The target is a protein from Mammaliicoccus sciuri that carries an HNH endonuclease signature motif. The site lies near its N-terminus, where strands bearing both hydrophobic and charged side chains meet a lysine-rich loop.

Target sequence: MLKKIYESKCNEYFVSELGEVLSINKKNKNIKKLKASPDRYGYMKVNINEKTMKVHRLVANAFIDNRENKEQVNHLNGIKSDNRVSNLEWCTRAENTIHAYENGLNKSVKTASRKLSYEEAQEIRKLYKNSDITQRELSKKYKVSLSSINFIIKNKKYKAA

The binder is a 116-residue nanobody, which starts as: QVQLVESGGGLVQPGGRLRLSCAASGFTGEILAVQWYRQSPGTERELVAAISLLLGSTDYGDSVKGRFTISRDNAKTTVYLEMNSLKPEDTATYYCSATDIYGRYWGRGTQVTVSS

Predicted complex (target, then binder):
């Protein structure tokens, strides 16, 4: 699937569901695949008519409904060069911050002895909310520090979506 | 295997008509554009006509505007070049070219000769 994203005097520009950006010359219909490069933060960019545009935003604008007018586009697997439409979602800043925290928990929430997984962090929040279990009991159950438990429970910015 | 097969060339008198066909097969992706080029001995290959299969838009070389028409079938597997009011200077080997997202492909060509 290709959708038109921009038009200049000489060219029309398209994006694919795979994150490929093309130009089509209006006169001879020649097709050129634009080279994408990473920015400082790893987001892929292309130059269209002397303007820098972010590939993930081009894909999301073209293929993903944004009825709620969310301002950011998130990479579901955390790989900023993977701009397939299946890996993108519109999100708010708050939702994106929660996703980044949850990915950090899957990689490492370090204590003296072990890391918590994303699933374990969600279990901790659910158990604390839905029962009378204490933070100290959670610390023992999951074999992590009391401060790690308190961080997970107190940090409203990292709530599950 | 990607293949483009031109047909419909031949010998015709000045003022005559021909219809060239470019049949495409073996493409794994969607064909996005098709062009006709021509080349006479001792000259560079010249763009004759182009069609975007994505947009349906067409364009023509200046020497053939108003005389030639590029079109496609509904299945987008065959592209045609209708050539009217043919002139001796239209004598050339005519090549079709097709582009998908992976690359550009060429046919072997078909000869058009316009002579008394």
């Amino acid at each position: 699937m290709l959708k038109k994203i921009y038009e200049s005097k000489c060219n029309e520009y398209f994006v694919s569901e795979l994150g490929e950006v093309l130009s089509i010359n209006k006169k001879n219909k020649n097709i050129k695949k634009l080279k994408a490069s990473p920015d400082r933060y790893g987001y892929m960019k292309v130059n269209i008519n002397e303007k820098t545009m972010k590939v993930h935003r081009l894909v999301a604008n073209a293929f993903i409904d944004n009825r709620e007018n969310k301002e950011q586009v998130n990479h579901l697997n955390g790989i900023k060069s993977d701009n397939r439409v299946s890996n993108l979602e519109w999100c708010t800043r708050a939702e994106n911050t929660i996703h980044a925290y949850e990915n950090g928990l899957n990689k490492s929430v370090k204590t003296a002895s072990r890391k918590l997984s994303y699933e374990e962090a969600q279990e901790i929040r659910k158990l604390y909310k839905n029962s009378d279990i204490t933070q100290r009991e959670l610390s023992k159950k999951y074999k992590v520090s009391l401060s790690s438990i308190n961080f997970i429970i107190k940090n409203k910015k990292y709530k599950a979506a | 295997q990607v293949q483009l097969v031109e047909s419909g060339g031949g010998l015709v008198q000045p003022g005559g008509r021909l219809r060239l066909s470019c049949a495409a097969s073996g493409f794994t992706g969607e064909i996005l554009a098709v062009q006709w080029y021509r080349q006479s001995p001792g000259t560079e290959r010249e763009l004759v006509a182009a069609i975007s299969l994505l947009l349906g838009s067409t364009d023509y070389g200046d020497s053939v505007k108003g005389r030639f028409t590029i079109s496609r079938d509904n299945a987008k597997t065959t592209v045609y070049l209708e050539m009217n009011s043919l002139k001796p200077e239209d004598t050339a080997t005519y090549y079709c070219s097709a582009t998908d997202i992976y690359g550009r492909y060429w046919g072997r060509g078909t000869q058009v000769t316009v002579s008394s």

Nothing here is measured: every structure and every change in binding is a computed prediction. Numbering runs sequentially along each chain and follows no antibody scheme. Each mutant is built from, and compared with, the best design so far, called the working design.

The first mutant, A33S, adds a hydroxyl to the binder's Ala33, a CDR1 residue that grazes target Lys29 and Ile31. With this mutation, predicted affinity slips. No reliable pose emerges to show why, though a polar group may be costly beside these side chains.

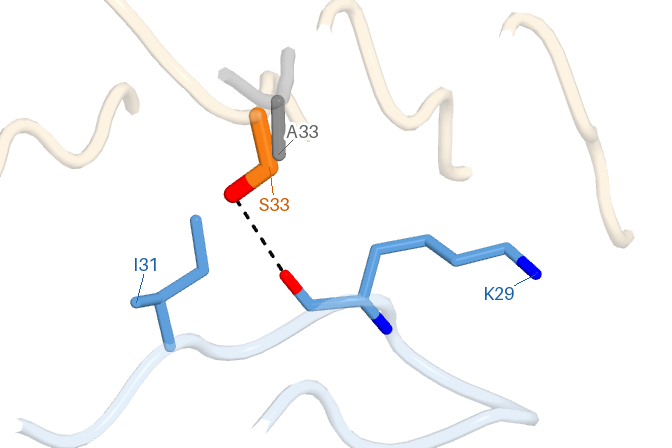
A33S beside target Lys29 and Ile31, with the old side chain gray, the new one orange and target residues blue. Throughout, dashed lines are the polar contacts of just the one model drawn; the text follows the consensus of the predictions, so the two can differ.

L55Y puts an aromatic ring in CDR2, where the binder's Leu55 rests against target Phe14. Swapped into the working design, it impairs predicted binding. The tyrosine cannot be placed with confidence. Pairing two rings is chemically plausible, but this one may be too long or too polar at its tip.

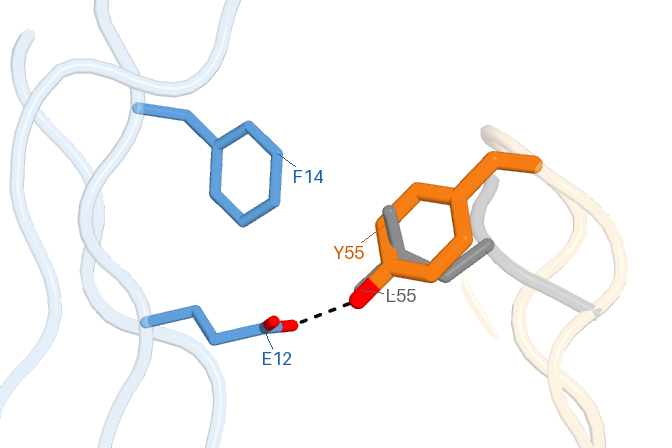
L55Y with target Glu12 and Phe14.

D59Y replaces Asp59 of CDR2, which lies against target Lys27 and forms a salt bridge with it. In the model, this mutant seems to bind less strongly than the working design. Its contacts are uncertain, but a neutral tyrosine cannot keep the salt bridge, a likely cost beside so many lysines.

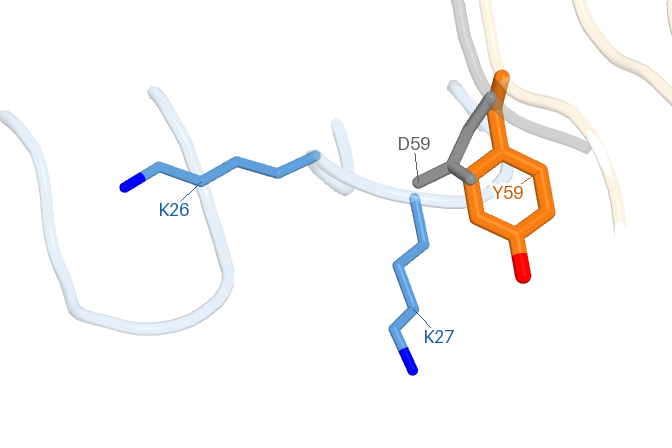
D59Y with target Lys26 and Lys27.

S57R+I101E introduces two charges. In CDR2, Ser57 hydrogen-bonds to target Lys29, while in CDR3, Ile101 leans on target Glu20 and Leu22. As I read the prediction, the pair is a loss for binding. No dependable pose results. Arginine may repel Lys29 and glutamate may repel Glu20, but the two effects cannot be separated.

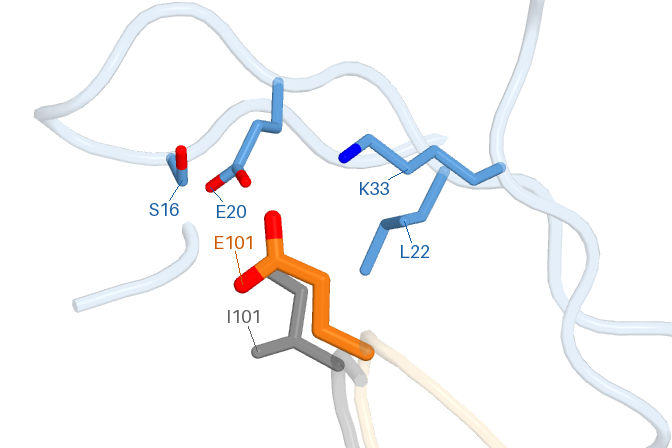
I101E overlaid on the working design's pose, with target Ser16, Glu20, Leu22 and Lys33.

D59E+R104Y lengthens the binder's Asp59, the partner of target Lys27, and replaces Arg104 of CDR3, which hydrogen-bonds to target Asn30. The computed result is a binder likely looser than the working design, with no clear bound arrangement. Glutamate keeps the charge, so its extra reach, the loss of the arginine, or both could be responsible.

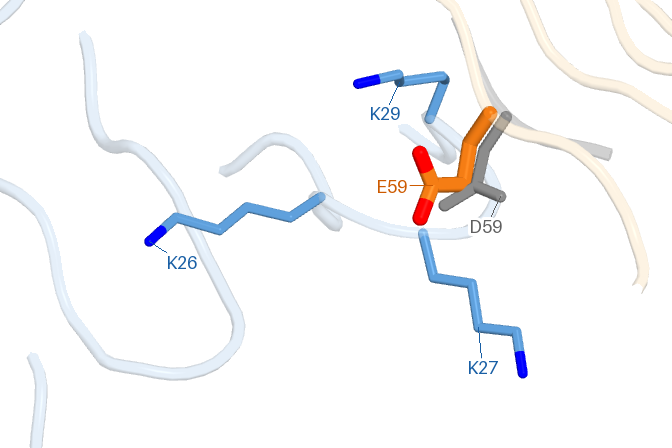
D59E with target Lys26, Lys27 and Lys29.

A50Q+I51W enlarges two CDR2 neighbors: Ala50 sits against target Asn28 and Lys29, and Ile51 only brushes Lys29. The combination seems to diminish modelled affinity. The new contacts are unresolved, though crowding is a reasonable guess, since an alanine already touching the target may have little room to grow.

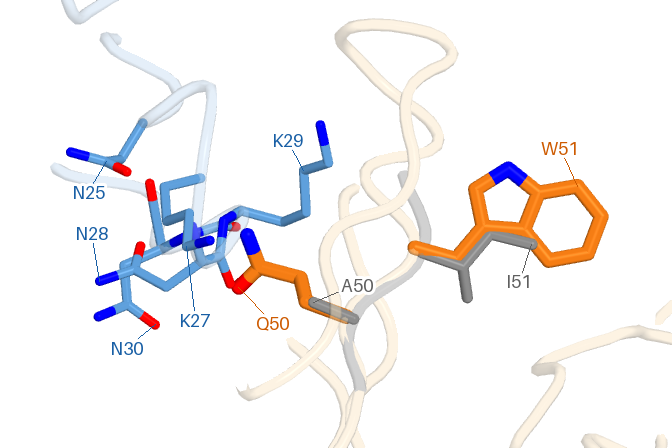
A50Q+I51W overlaid on the working design's pose, with target Asn25, Lys27, Asn28, Lys29 and Asn30.

L55I moves the branch point of the binder's Leu55, which contacts target Phe14. Where this change is made, predicted affinity is preserved. Isoleucine still meets Phe14, suggesting that this spot accepts a medium aliphatic side chain more readily than tyrosine. With no clear gain, the working design keeps leucine.

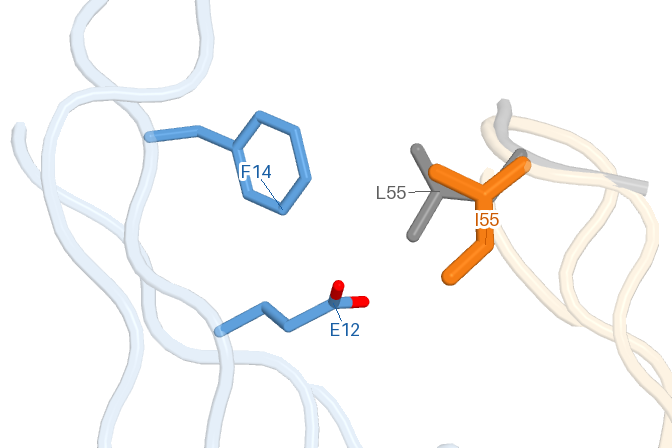
L55I with target Glu12 and Phe14.

S52A removes the hydroxyl from Ser52 of CDR2, which has only glancing contact with target Lys29. Introduced into the working design, it weakens computed binding. The pose is uncertain, and so faint an original contact does not explain the loss. The hydroxyl might help shape the binder's own loop.

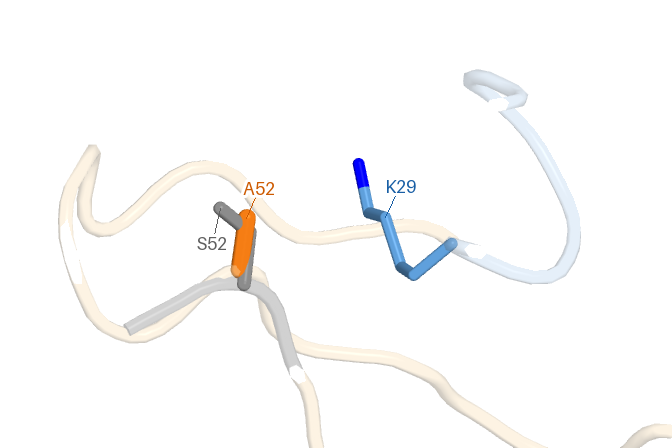
S52A with target Lys29.

I51V+D59W trims the binder's Ile51, at the fringe of target Lys29, and puts tryptophan in place of Asp59, which pairs with target Lys27. This mutant appears, by prediction, to hold the target less strongly than the working design. It yields no trustworthy pose. Losing the salt bridge would fit the D59Y result, although the valine may contribute.

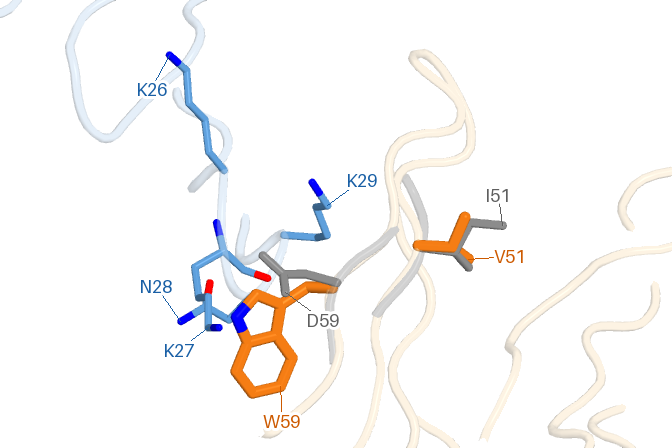
I51V+D59W overlaid on the working design's pose, with target Lys26, Lys27, Asn28 and Lys29.

L54R brings a positive charge to CDR2, where Leu54 nestles against target Leu2 and Phe14. I read the computed outcome as a loss for binding. The arginine's position is unsettled, but a charged group is probably a poor cover for two hydrophobic side chains.

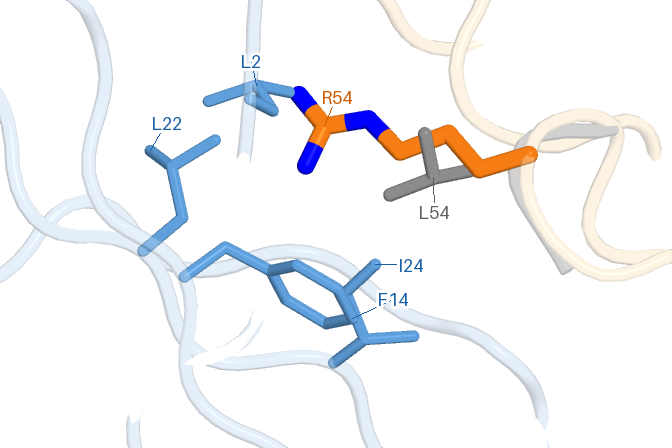
L54R overlaid on the working design's pose, with target Leu2, Phe14, Leu22 and Ile24.

S57E places an acid where the binder's Ser57 hydrogen-bonds to target Lys29. The model rates this mutant as likely looser than the working design, and offers no firm pose. A salt bridge looks possible on paper, but glutamate may be too long, or may be repelled by nearby target Glu12.

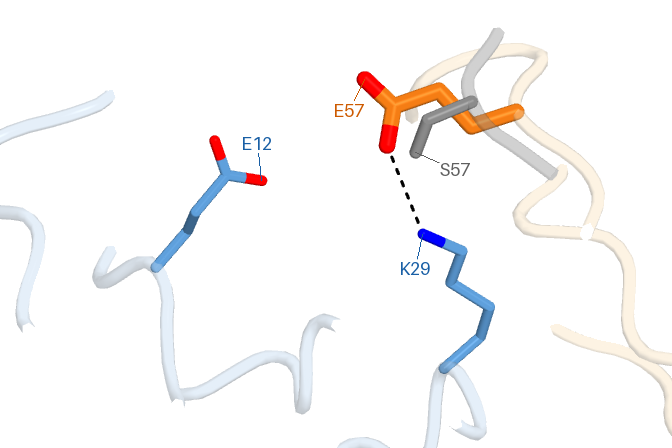
S57E with target Glu12 and Lys29.

S57T adds a methyl group to the same serine, keeping the hydroxyl that meets target Lys29. It seems to enhance predicted affinity. Thr57 retains the hydrogen bond, and elsewhere the binder's framework Tyr37 gains one to target Asn30, while its Leu55 reaches target Glu12. A short, branched side chain may steady CDR2 and seat the nanobody better. S57T joins the working design.

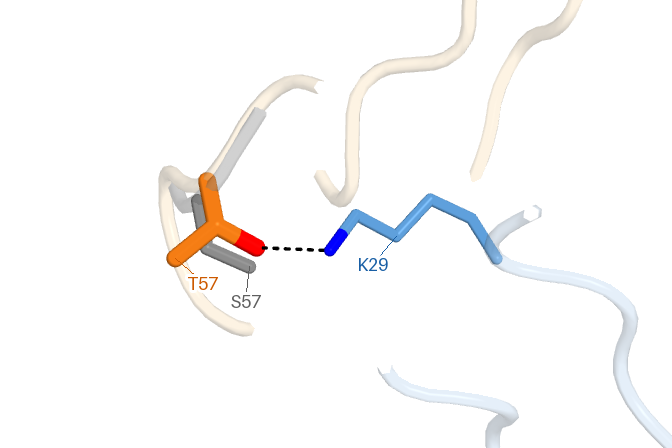
S57T with target Lys29.

T99H sets an imidazole ring in CDR3, where Thr99 touches target Ile31. With histidine here, predicted affinity climbs. His99 keeps the Ile31 contact and also lies against target Asn30, so the larger side chain probably covers surface that threonine cannot reach. T99H is carried forward alongside S57T.

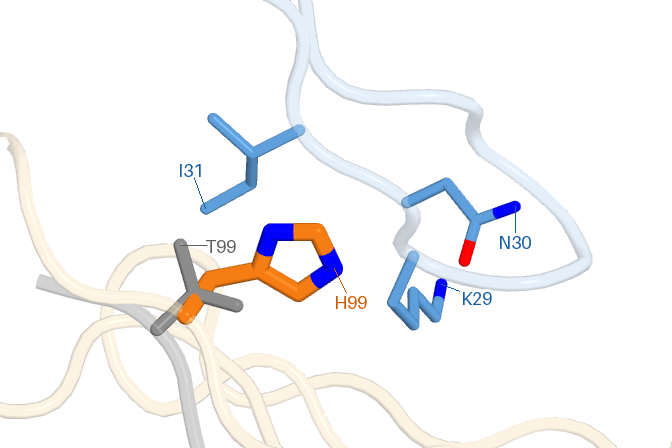
T99H with target Lys29, Asn30 and Ile31.

G29S+L53E changes the binder's Gly29 in CDR1 and Leu53 in CDR2, neither of which keeps a lasting contact with the target. Swapped into the working design, the pair boosts modelled binding. Neither new residue settles against the target either, but binder Leu54 now reaches target Ile24, and binder Leu55 reaches target Lys29. The effect is presumably indirect: serine may restrain its loop, or glutamate may complement the site's positive charge. Neither can be credited alone, and both are kept.

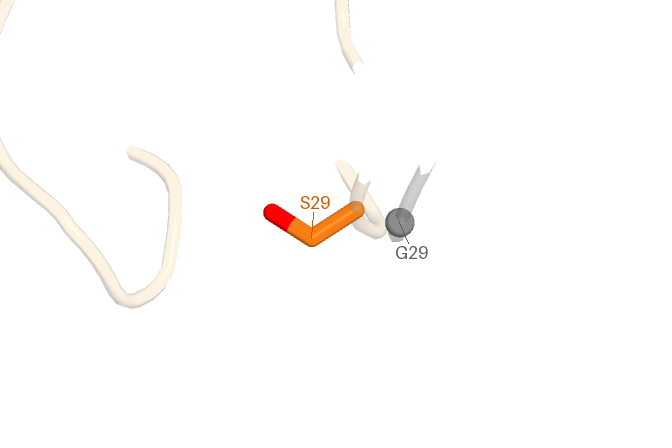
G29S, with no target residue close enough to be drawn.

L54R is now made in this updated background, where the binder's Leu54 contacts target Leu2, Phe14 and Ile24. It seems from the prediction that this mutant binds far less strongly than the working design. No convincing pose is found. The penalty is larger than before, plausibly because arginine now disrupts a more extensive hydrophobic cluster. Leucine stays.

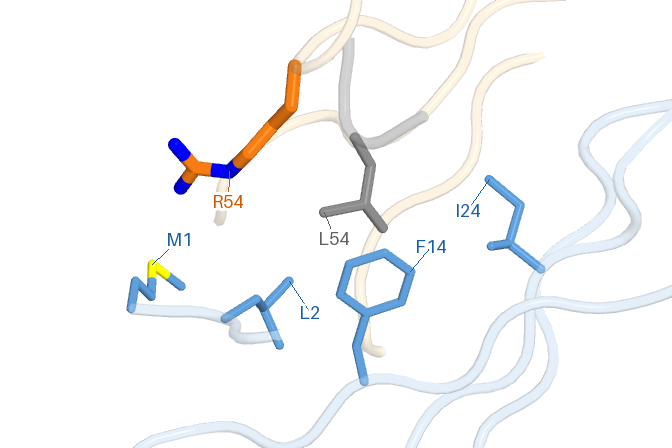
L54R overlaid on the working design's pose, with target Met1, Leu2, Phe14 and Ile24.

The best design overall is G29S+L53E+S57T+T99H. It is predicted to bind far better than the starting nanobody, and its interface is modelled with confidence.

Final sequence: QVQLVESGGGLVQPGGRLRLSCAASGFTSEILAVQWYRQSPGTERELVAAISELLGTTDYGDSVKGRFTISRDNAKTTVYLEMNSLKPEDTATYYCSAHDIYGRYWGRGTQVTVSS

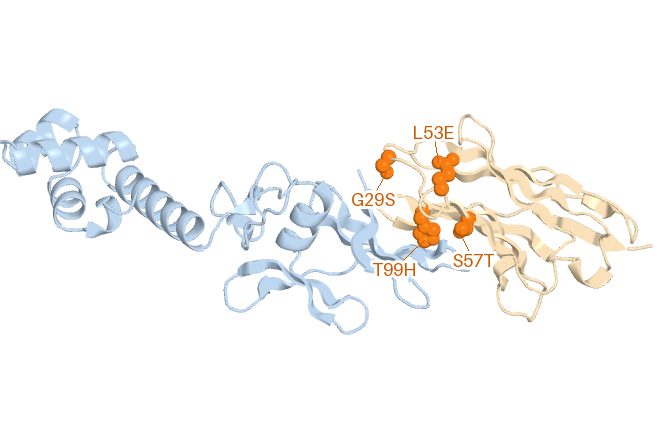
The whole final complex, with the target pale blue, the binder pale orange and the side chains that differ from the start as orange spheres.

Against this target, the predictions favor aliphatic cover for the strands. Binder Leu54 and Leu55 together span target Leu2, Glu12, Phe14 and Ile24, and isoleucine is tolerated at position 55 in the starting background. Binder Leu32 covers target Leu2 and Ile31, while Ile101 lies on target Glu20 and Leu22. At binder position 99, histidine is preferred to threonine and touches both target Asn30 and Ile31.

Around the target's loop, the predictions favor compact side chains and well-placed polar groups. Small binder residues, Ala33, Ala50, Ser52 and Thr57, surround target Lys29, and binder Asp59 forms salt bridges with both Lys27 and Lys29. The binder's Gln35 hydrogen-bonds to the backbone of target Asn28 and Lys29, and joins Tyr37 and Arg104 in bonding to target Asn30. Outside the contact surface, binder Ser29 and Glu53 are favored as a pair.

The predictions argue most strongly against arginine at binder position 54. They also disfavor tyrosine at 55, glutamate at 57, serine at 33, alanine at 52 and giving up the aspartate at 59. Extra bulk at 50 and 51, arginine at 57, glutamate at 101 and tyrosine at 104 are less certain liabilities, since each appears only in a double mutant.